Editing a minibinder against an Actinocatenispora sera protein

The target is a putative restriction endonuclease domain-containing protein from Actinocatenispora sera.

Target sequence: MTAQPVPVDNDELLRFIAEAPHDGHRYEIDNGELIVTPPASGRHQNFGSSLYDLVRPALPNGWALRYEFGLSIGGRQAVPDLVVFDHEPPDTDELYPLIRPRLVVEIESISTRRRDRVSKPEWYARGGADAYWRIEADETVHVHTDPTSEGLWNEVRVIRPGSELAIEKPFPIVLRSPIR

Starting binder, the first parent sequence: MGDATVRIPFDLLREMLQIFREATGDRRLARRLAYELILDAKGSSEARSQDEFLAVLRRELREFARRFRRR

Predicted starting complex, target first:
């Protein structure tokens, strides 16, 4: 038998993942796979910026809004488009700190749509997010609230283009489609 | 696949890191080379599906390993 090199252990793999390049791709972990998502389109980014500008002034004092902030949630490593915390998140070099958000927002693209509709709602509910907003390309908004520890959302309300909704949780905001 | 999401199984990542670590003797360089290979394969004109992406990635890794062993 030939000598075998030392196997790559879990600590080496975790270090590799923590060293993901800052190249505009999003690097996420799900079910024993590294997921590499391309940089967001200009349309996606413009929409994200508009949403950021809408949400930021509505936040309670001391709450924080972050764009593409990596975190560990529901046993997964995710990079949501927007995330809201009820405090300043730690100033850390960790790419995926374990921190509970109040709101997670995913703006769908063709490459992320399946995960945004199927996998991510479960992750965010299990991880204790209070609300999850999933936004389609036509700007229809699915507002998920009342999560369970089993990964379900007891309430989902839909804001279609031309409509608006007054949201109370996790903070008061009037959300309209399209966001302008 | 430059505009699409790709997935890399952890078993393949471990194999890549092992081969690059053996070749370089440098764990940090091995990790950087692994990312470079993933992104090169993702940008390949041959990688038009997830299966083709993985095939390109595996082929390039085998070619690297073959050349290294000749040294």
């Amino acid at each position: 038998m030939t000598a075998q090199p030392v196997p790559v252990d879990n600590d080496e793999l975790l270090r590799f993942i923590a060293e993901a390049p800052h190249d505009g791709h999003r690097y996420e972990i799900d079910n024993g796979e590294l997921i590499v998502t391309p940089p967001a389109s200009g349309r996606h980014q413009n929409f994200g910026s508009s949403l950021y500008d809408l949400v930021r002034p509505a936040l309670p004092n001391g709450w924080a809004l972050r764009y593409e902030f990596g975190l560990s949630i529901g046993g997964r490593q995710a990079v949501p488009d927007l995330v809201v915390f009820d405090h300043e998140p730690p100033d850390t070099d960790e790419l995926y700190p374990l921190i509970r958000p109040r709101l997670v927002v995913e703006i769908e693209s063709i490459s992320t749509r399946r995960r945004d509709r199927v996998s991510k709602p479960e992750w965010y509910a299990r991880g204790g997010a209070d609300a999850y907003w999933r936004i389609e390309a036509d700007e229809t908004v699915h507002v998920h609230t009342d999560p369970t520890s089993e990964g379900l959302w007891n309430e989902v309300r839909v804001i279609r283009p031309g409509s608006e909704l007054a949201i109370e949780k996790p903070f008061p905001i009037v959300l309209r489609s399209p966001i302008r | 696949m430059g505009d699409a999401t790709v997935r890399i199984p952890f078993d393949l990542l471990r194999e890549m890191l092992q081969i690059f670590r053996e070749a370089t003797g440098d764990r940090r360089l091995a990790r950087r080379l692994a990312y470079e290979l993933i992104l090169d394969a993702k940008g390949s004109s041959e990688a038009r599906s997830q299966d083709e992406f993985l095939a390109v990635l595996r082929r390039e890794l085998r070619e690297f390993a073959r050349r290294f062993r000749r040294r």

All structures and binding changes here are computed predictions, not observations.

1. Problem: Binder Ile8 forms a backbone hydrogen bond with target Leu34. Is Ile8 to Val a neutral change for predicted binding? Solution: Yes, about neutral, so the parent sequence stays. Valine keeps the bond, which probably needs no particular side chain.

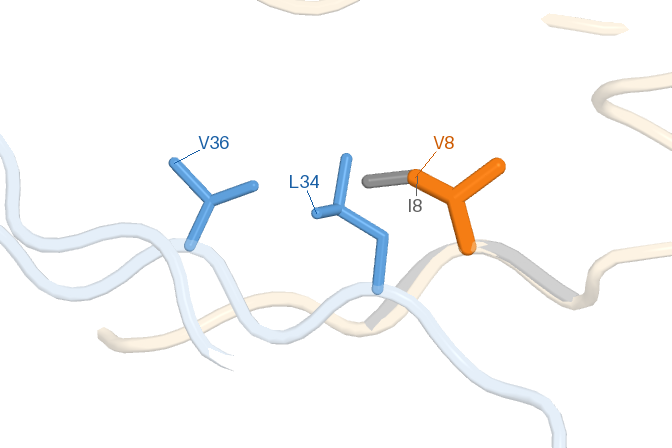
Ile8 to Val near target Leu34 and Val36, with the old side chain gray, the new one orange and target residues blue. Each close-up shows one of several predicted models, with close polar atoms joined by dashes; the discussion ignores those that don't recur across predictions.

2. Problem: Binder Phe10 touches target Leu13, Ile17, Ile29, Gly32 and Glu33, with a backbone bond to Gly32. Binder Tyr35 lies against target Phe16, Glu19, Ala20, Pro21 and Tyr27, hydrogen-bonding to Phe16's backbone. Suppose Phe10 to Pro and Tyr35 to Phe were introduced. What would happen to predicted binding? Solution: It would likely improve, and both edits enter the parent sequence. Pro10 touches only Gly32 and Glu33, while Phe35 keeps its neighbors without the hydrogen bond. Proline may steady the start of the first helix, but neither edit can be credited alone.

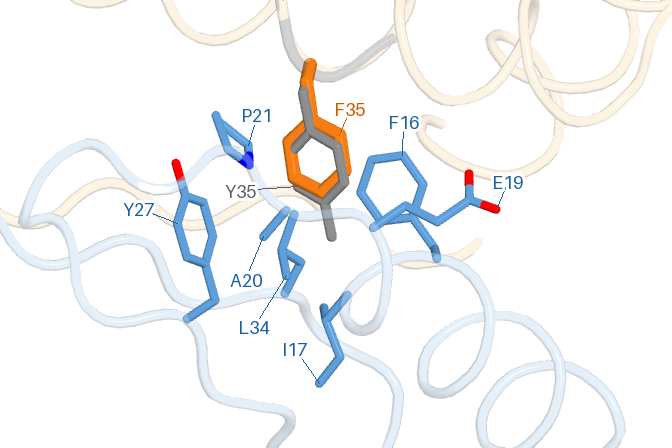
Tyr35 to Phe among target residues including Phe16, Pro21 and Tyr27.

3. Problem: Binder Lys42, in the second helix, rests on target Val36. Is the predicted effect of Lys42 to Ile on affinity positive, negative or null? Solution: Essentially null, and the edit is dropped. Isoleucine also meets Val36, suggesting that either hydrocarbon surface serves.

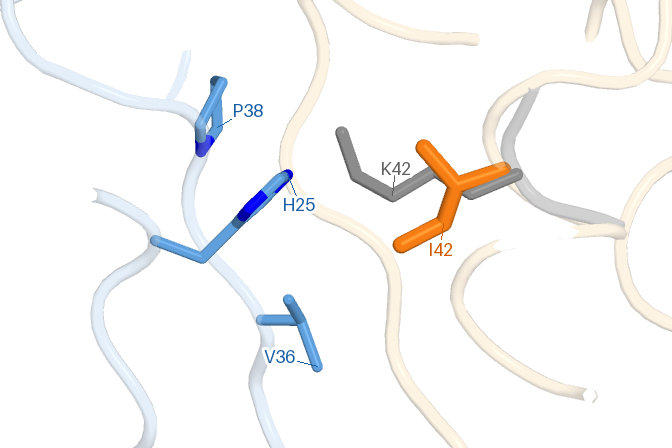
Lys42 to Ile near target His25, Val36 and Pro38.

4. Problem: Binder Pro10 sits against target Gly32 and Glu33. Tighter or looser predicted binding after Pro10 to Leu? Solution: Looser, so proline stays. Leucine adds target Ile29 and Leu34 and a backbone bond to Gly32, but binder Thr5 loses its hydrogen bond to target Thr37. Proline's rigidity may matter more than extra contact.

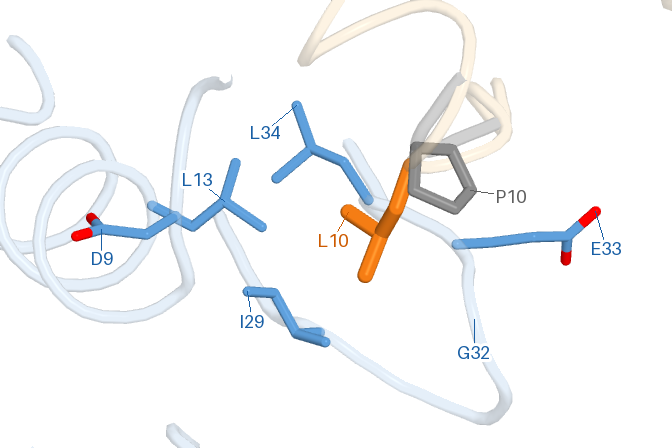
Pro10 to Leu near target Ile29, Gly32, Glu33 and Leu34.

5. Problem: Binder Ala4, in the opening loop, only grazes target Val36, Pro38 and Ser111. Is Ala4 to Ser neutral for modelled binding? Solution: No, it is beneficial, and Ser4 joins the parent sequence. Serine brushes the same residues, so the contacts do not explain the gain.

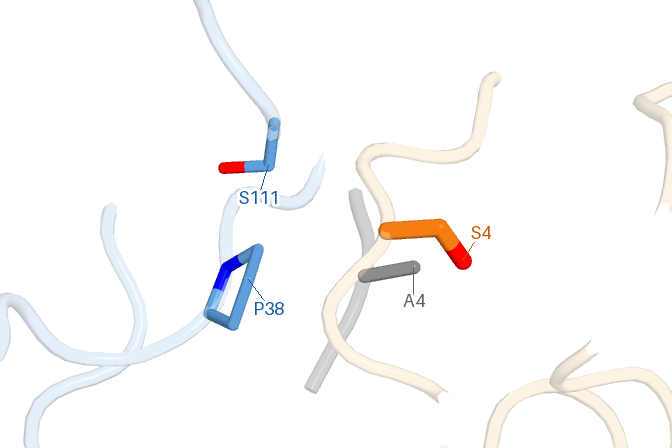
Ala4 to Ser beside target Pro38 and Ser111.

6. Problem: Arg71, at the binder's C-terminus, has no lasting contact with the target. Suppose it were changed to Gln. How would predicted binding respond? Solution: Probably with little change, and the parent sequence stands. Glutamine also stays off the target, which likely explains this.

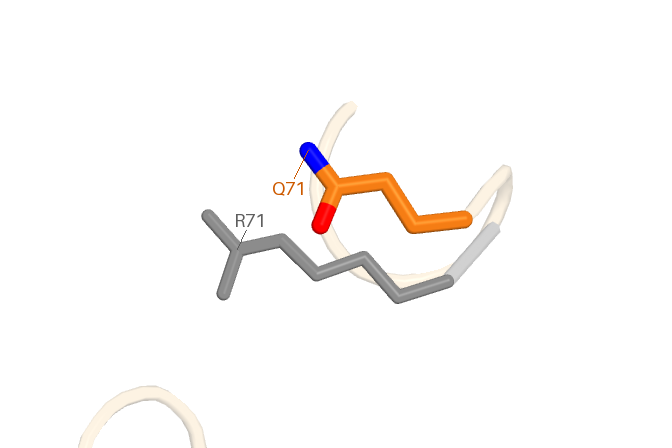
Arg71 to Gln, with no target residue near enough to draw.

7. Problem: Binder Ile8 now leans on target Leu34 as well as bonding to its backbone. Is the computed effect of Ile8 to Met positive, negative or null? Solution: About null, so isoleucine remains. Methionine preserves both interactions; as with valine, the strand pairing seems to be what counts.

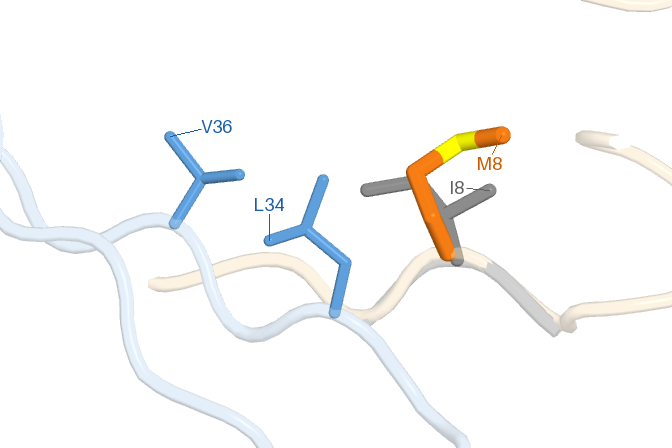
Ile8 to Met beside target Leu34 and Val36.

8. Problem: Binder Asp3 touches target Pro38. Binder Arg14, in the first helix, lies along target Val6, Pro7 and Val8, hydrogen-bonds to Val6's backbone and forms a salt bridge with Glu12. Is binding expected to be tighter or looser after Asp3 to Asn and Arg14 to Gly? Solution: Tighter, and both are carried forward. Asn3 only skims target Pro38 and Ser111, and Gly14 skims Val6 and Val8, while binder Glu15 gains target Pro5. Removing arginine's bulk may let the target's N-terminal loop settle, though the edits are not tested separately.

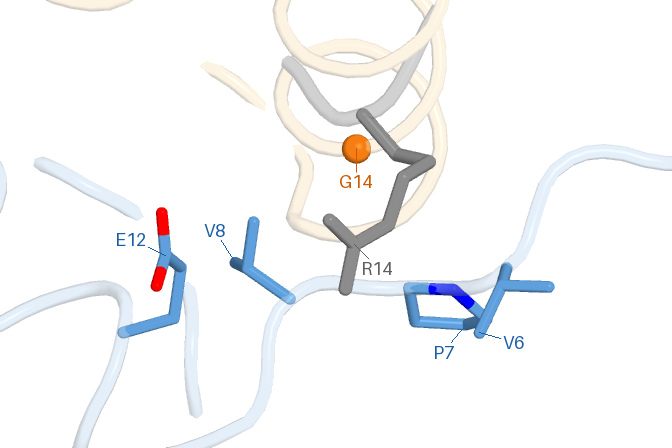
Arg14 to Gly near target Val6, Pro7, Val8 and Glu12.

9. Problem: Binder Leu13 contacts target Val8 and Phe16. Binder Arg31, in the second helix, forms salt bridges with target Glu12 and Glu19 and touches Phe16 and the like-charged Arg15. Are Leu13 to Gly and Arg31 to Glu together neutral for predicted binding? Solution: No, they are detrimental, and neither is kept. Gly13 loses Phe16 and scarcely reaches Val8; Glu31 loses both bridges and puts negative charge beside Glu19. Lost hydrophobic contact, repulsion or both could be responsible.

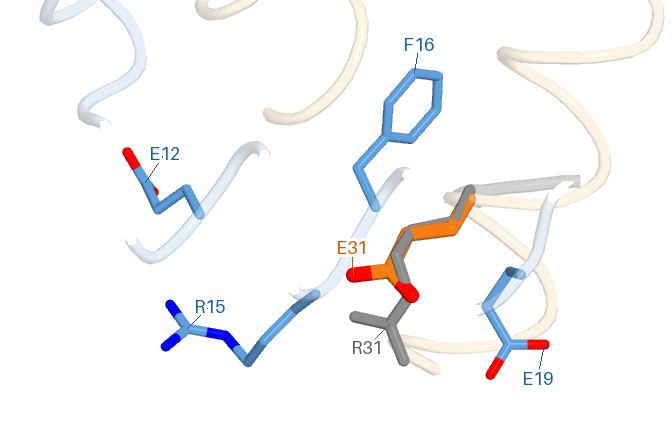
Arg31 to Glu near target Glu12, Arg15, Phe16 and Glu19.

10. Problem: Binder Ser4 lightly brushes target Val36, Pro38 and Ser111. Suppose Ser4 to Gln were introduced. What would binding be expected to do? Solution: Probably change little, so serine stays. Glutamine makes the same faint contacts, and its extra length apparently finds no partner.

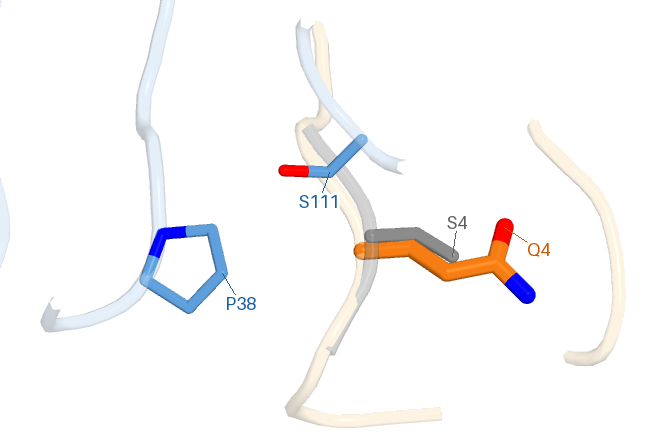
Ser4 to Gln beside target Pro38 and Ser111.

11. Problem: Binder Gln18, in the first helix, just reaches target Val6; binder Glu63, in the third, has no stable target contact. Is the predicted effect of Gln18 to Phe with Glu63 to Asp positive, negative or null? Solution: Roughly null, and the parent sequence is unchanged. Phe18 meets target Ala3, Gln4 and Pro5, while Asp63 stays clear. Covering this possibly flexible tail seems to add little.

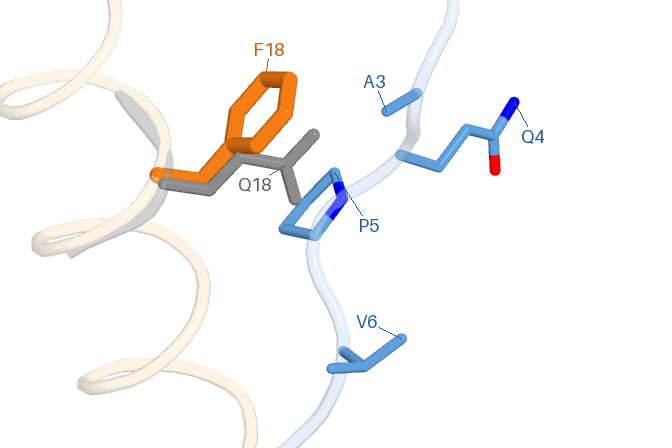
Gln18 to Phe near target Ala3, Gln4, Pro5 and Val6.

12. Problem: Binder Arg31 bridges target Glu12 and Glu19, while binder Glu63 lies off the interface. Tighter or looser modelled binding after Arg31 to Ser and Glu63 to Asp? Solution: Neither, really, and both are set aside. Ser31 loses the bridges but still touches target Phe16 and Glu19, and Asp63 remains uninvolved. A new bridge from binder Arg21 to target Glu12 may compensate, as may relief of repulsion from target Arg15.

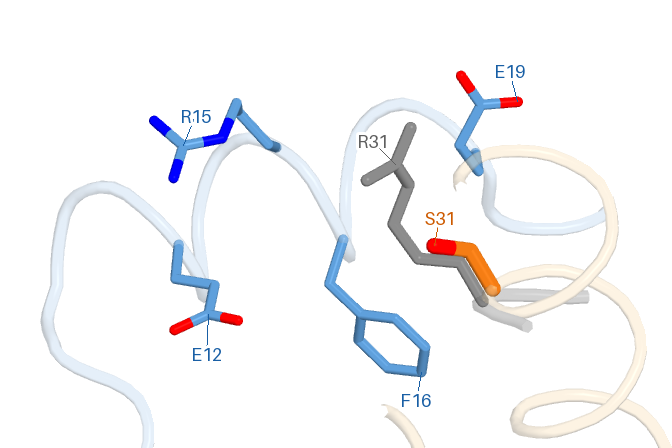
Arg31 to Ser near target Glu12, Arg15, Phe16 and Glu19.

13. Problem: Binder Arg28, in the second helix, forms a salt bridge with target Glu19; binder Ala65, in the third, makes no consistent contact. Are Arg28 to Lys and Ala65 to Arg neutral for computed binding? Solution: Yes, roughly, and neither is adopted. Lys28 touches Glu19 without the bridge, and Arg65 grazes target Thr2. That bridge appears dispensable.

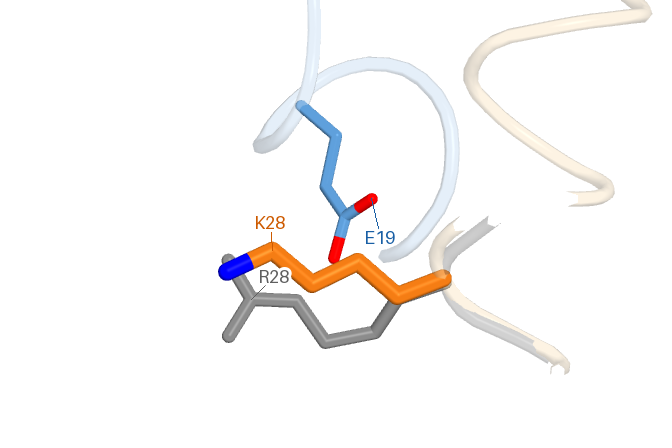
Arg28 to Lys beside target Glu19.

14. Problem: Binder Thr5, just before the strand, hydrogen-bonds to target Thr37 and Ser111's backbone, and binder Arg31 bridges target Glu12 and Glu19. Suppose Thr5 to Val and Arg31 to Ala were introduced. What would happen to predicted binding? Solution: It would probably weaken, so the parent sequence holds. Val5 touches both partners but lacks a hydroxyl to bond with them. Ala31, like serine, keeps target Phe16 and Glu19 without the bridges. Since serine is tolerated there, Thr5's loss is the likelier cause, though it is not isolated.

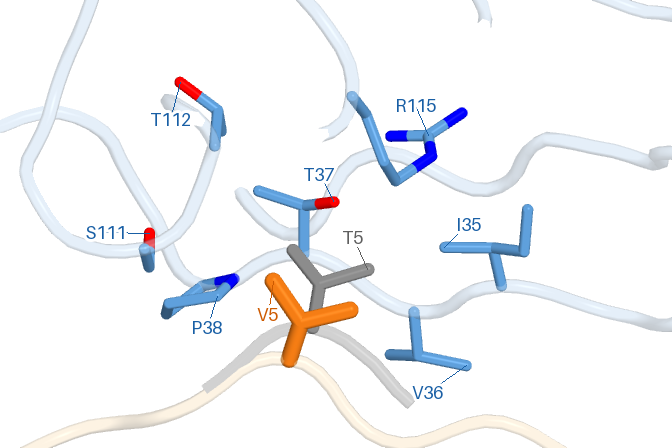
Thr5 to Val among target residues including Thr37 and Ser111.

15. Problem: Binder Pro10 touches target Gly32 and Glu33 and now has a backbone bond with target Val8. Binder Phe35 spans target Phe16, Glu19, Ala20, Pro21 and Tyr27. Is the predicted effect of Pro10 to Arg with Phe35 to Leu positive, negative or null? Solution: Negative, and both are discarded. Arg10 keeps the bond and touches target Pro7, Val8 and Gly32, while Leu35 retains only Phe16 and Ala20. Losing proline's rigidity, the broad aromatic ring or both may be to blame.

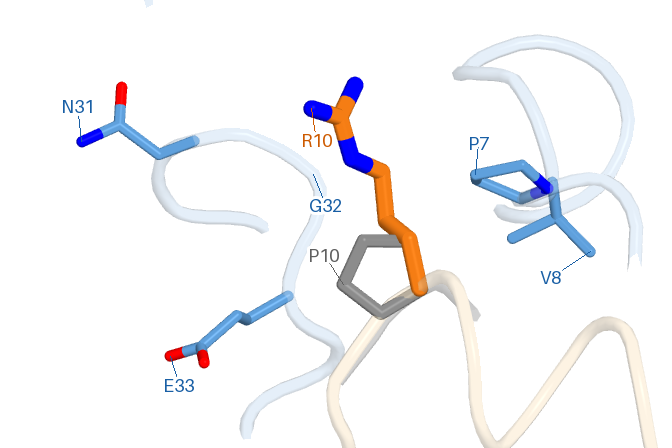
Pro10 to Arg near target Pro7, Val8, Gly32 and Glu33.

The best overall is design 8, predicted to bind far better than the start. It carries Asp3 to Asn, Ala4 to Ser, Phe10 to Pro, Arg14 to Gly and Tyr35 to Phe.

Final sequence: MGNSTVRIPPDLLGEMLQIFREATGDRRLARRLAFELILDAKGSSEARSQDEFLAVLRRELREFARRFRRR

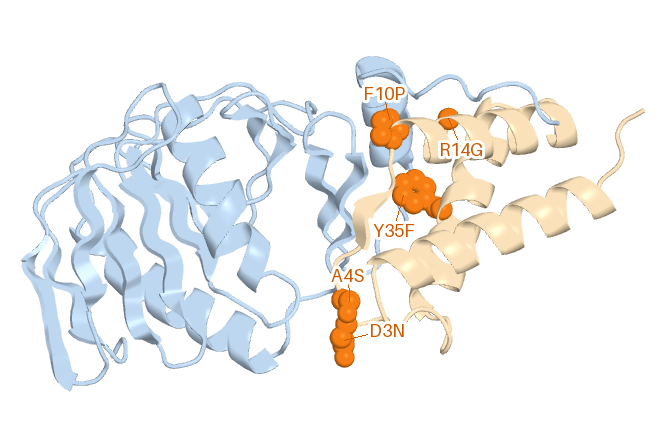
The final complex, with the target pale blue, the binder pale orange and side chains that differ from the start as orange spheres.

For this target, the predictions favor a short binder strand whose Val6 and Ile8 pair with the backbone of target Val36 and Leu34; position 8 accepts several hydrophobic side chains. Ahead of the strand, they favor a polar residue at 4 and threonine's hydroxyl at 5, and after it a rigid proline at 10. Binder Leu13, Leu17, Ala34, Phe35 and Ile38 give target Phe16 a hydrophobic surround, with an aromatic ring at 35 extending to target Pro21 and Tyr27. Glycine at 14 is favored, at least alongside Asn3, while the salt bridges from binder positions 28 and 31 look optional.

The predictions argue against replacing Pro10 with leucine. On the evidence of paired edits, they also discourage removing Thr5's hydroxyl, shrinking Leu13 or Phe35, and placing arginine at 10 or an acid at 31 beside target Glu19.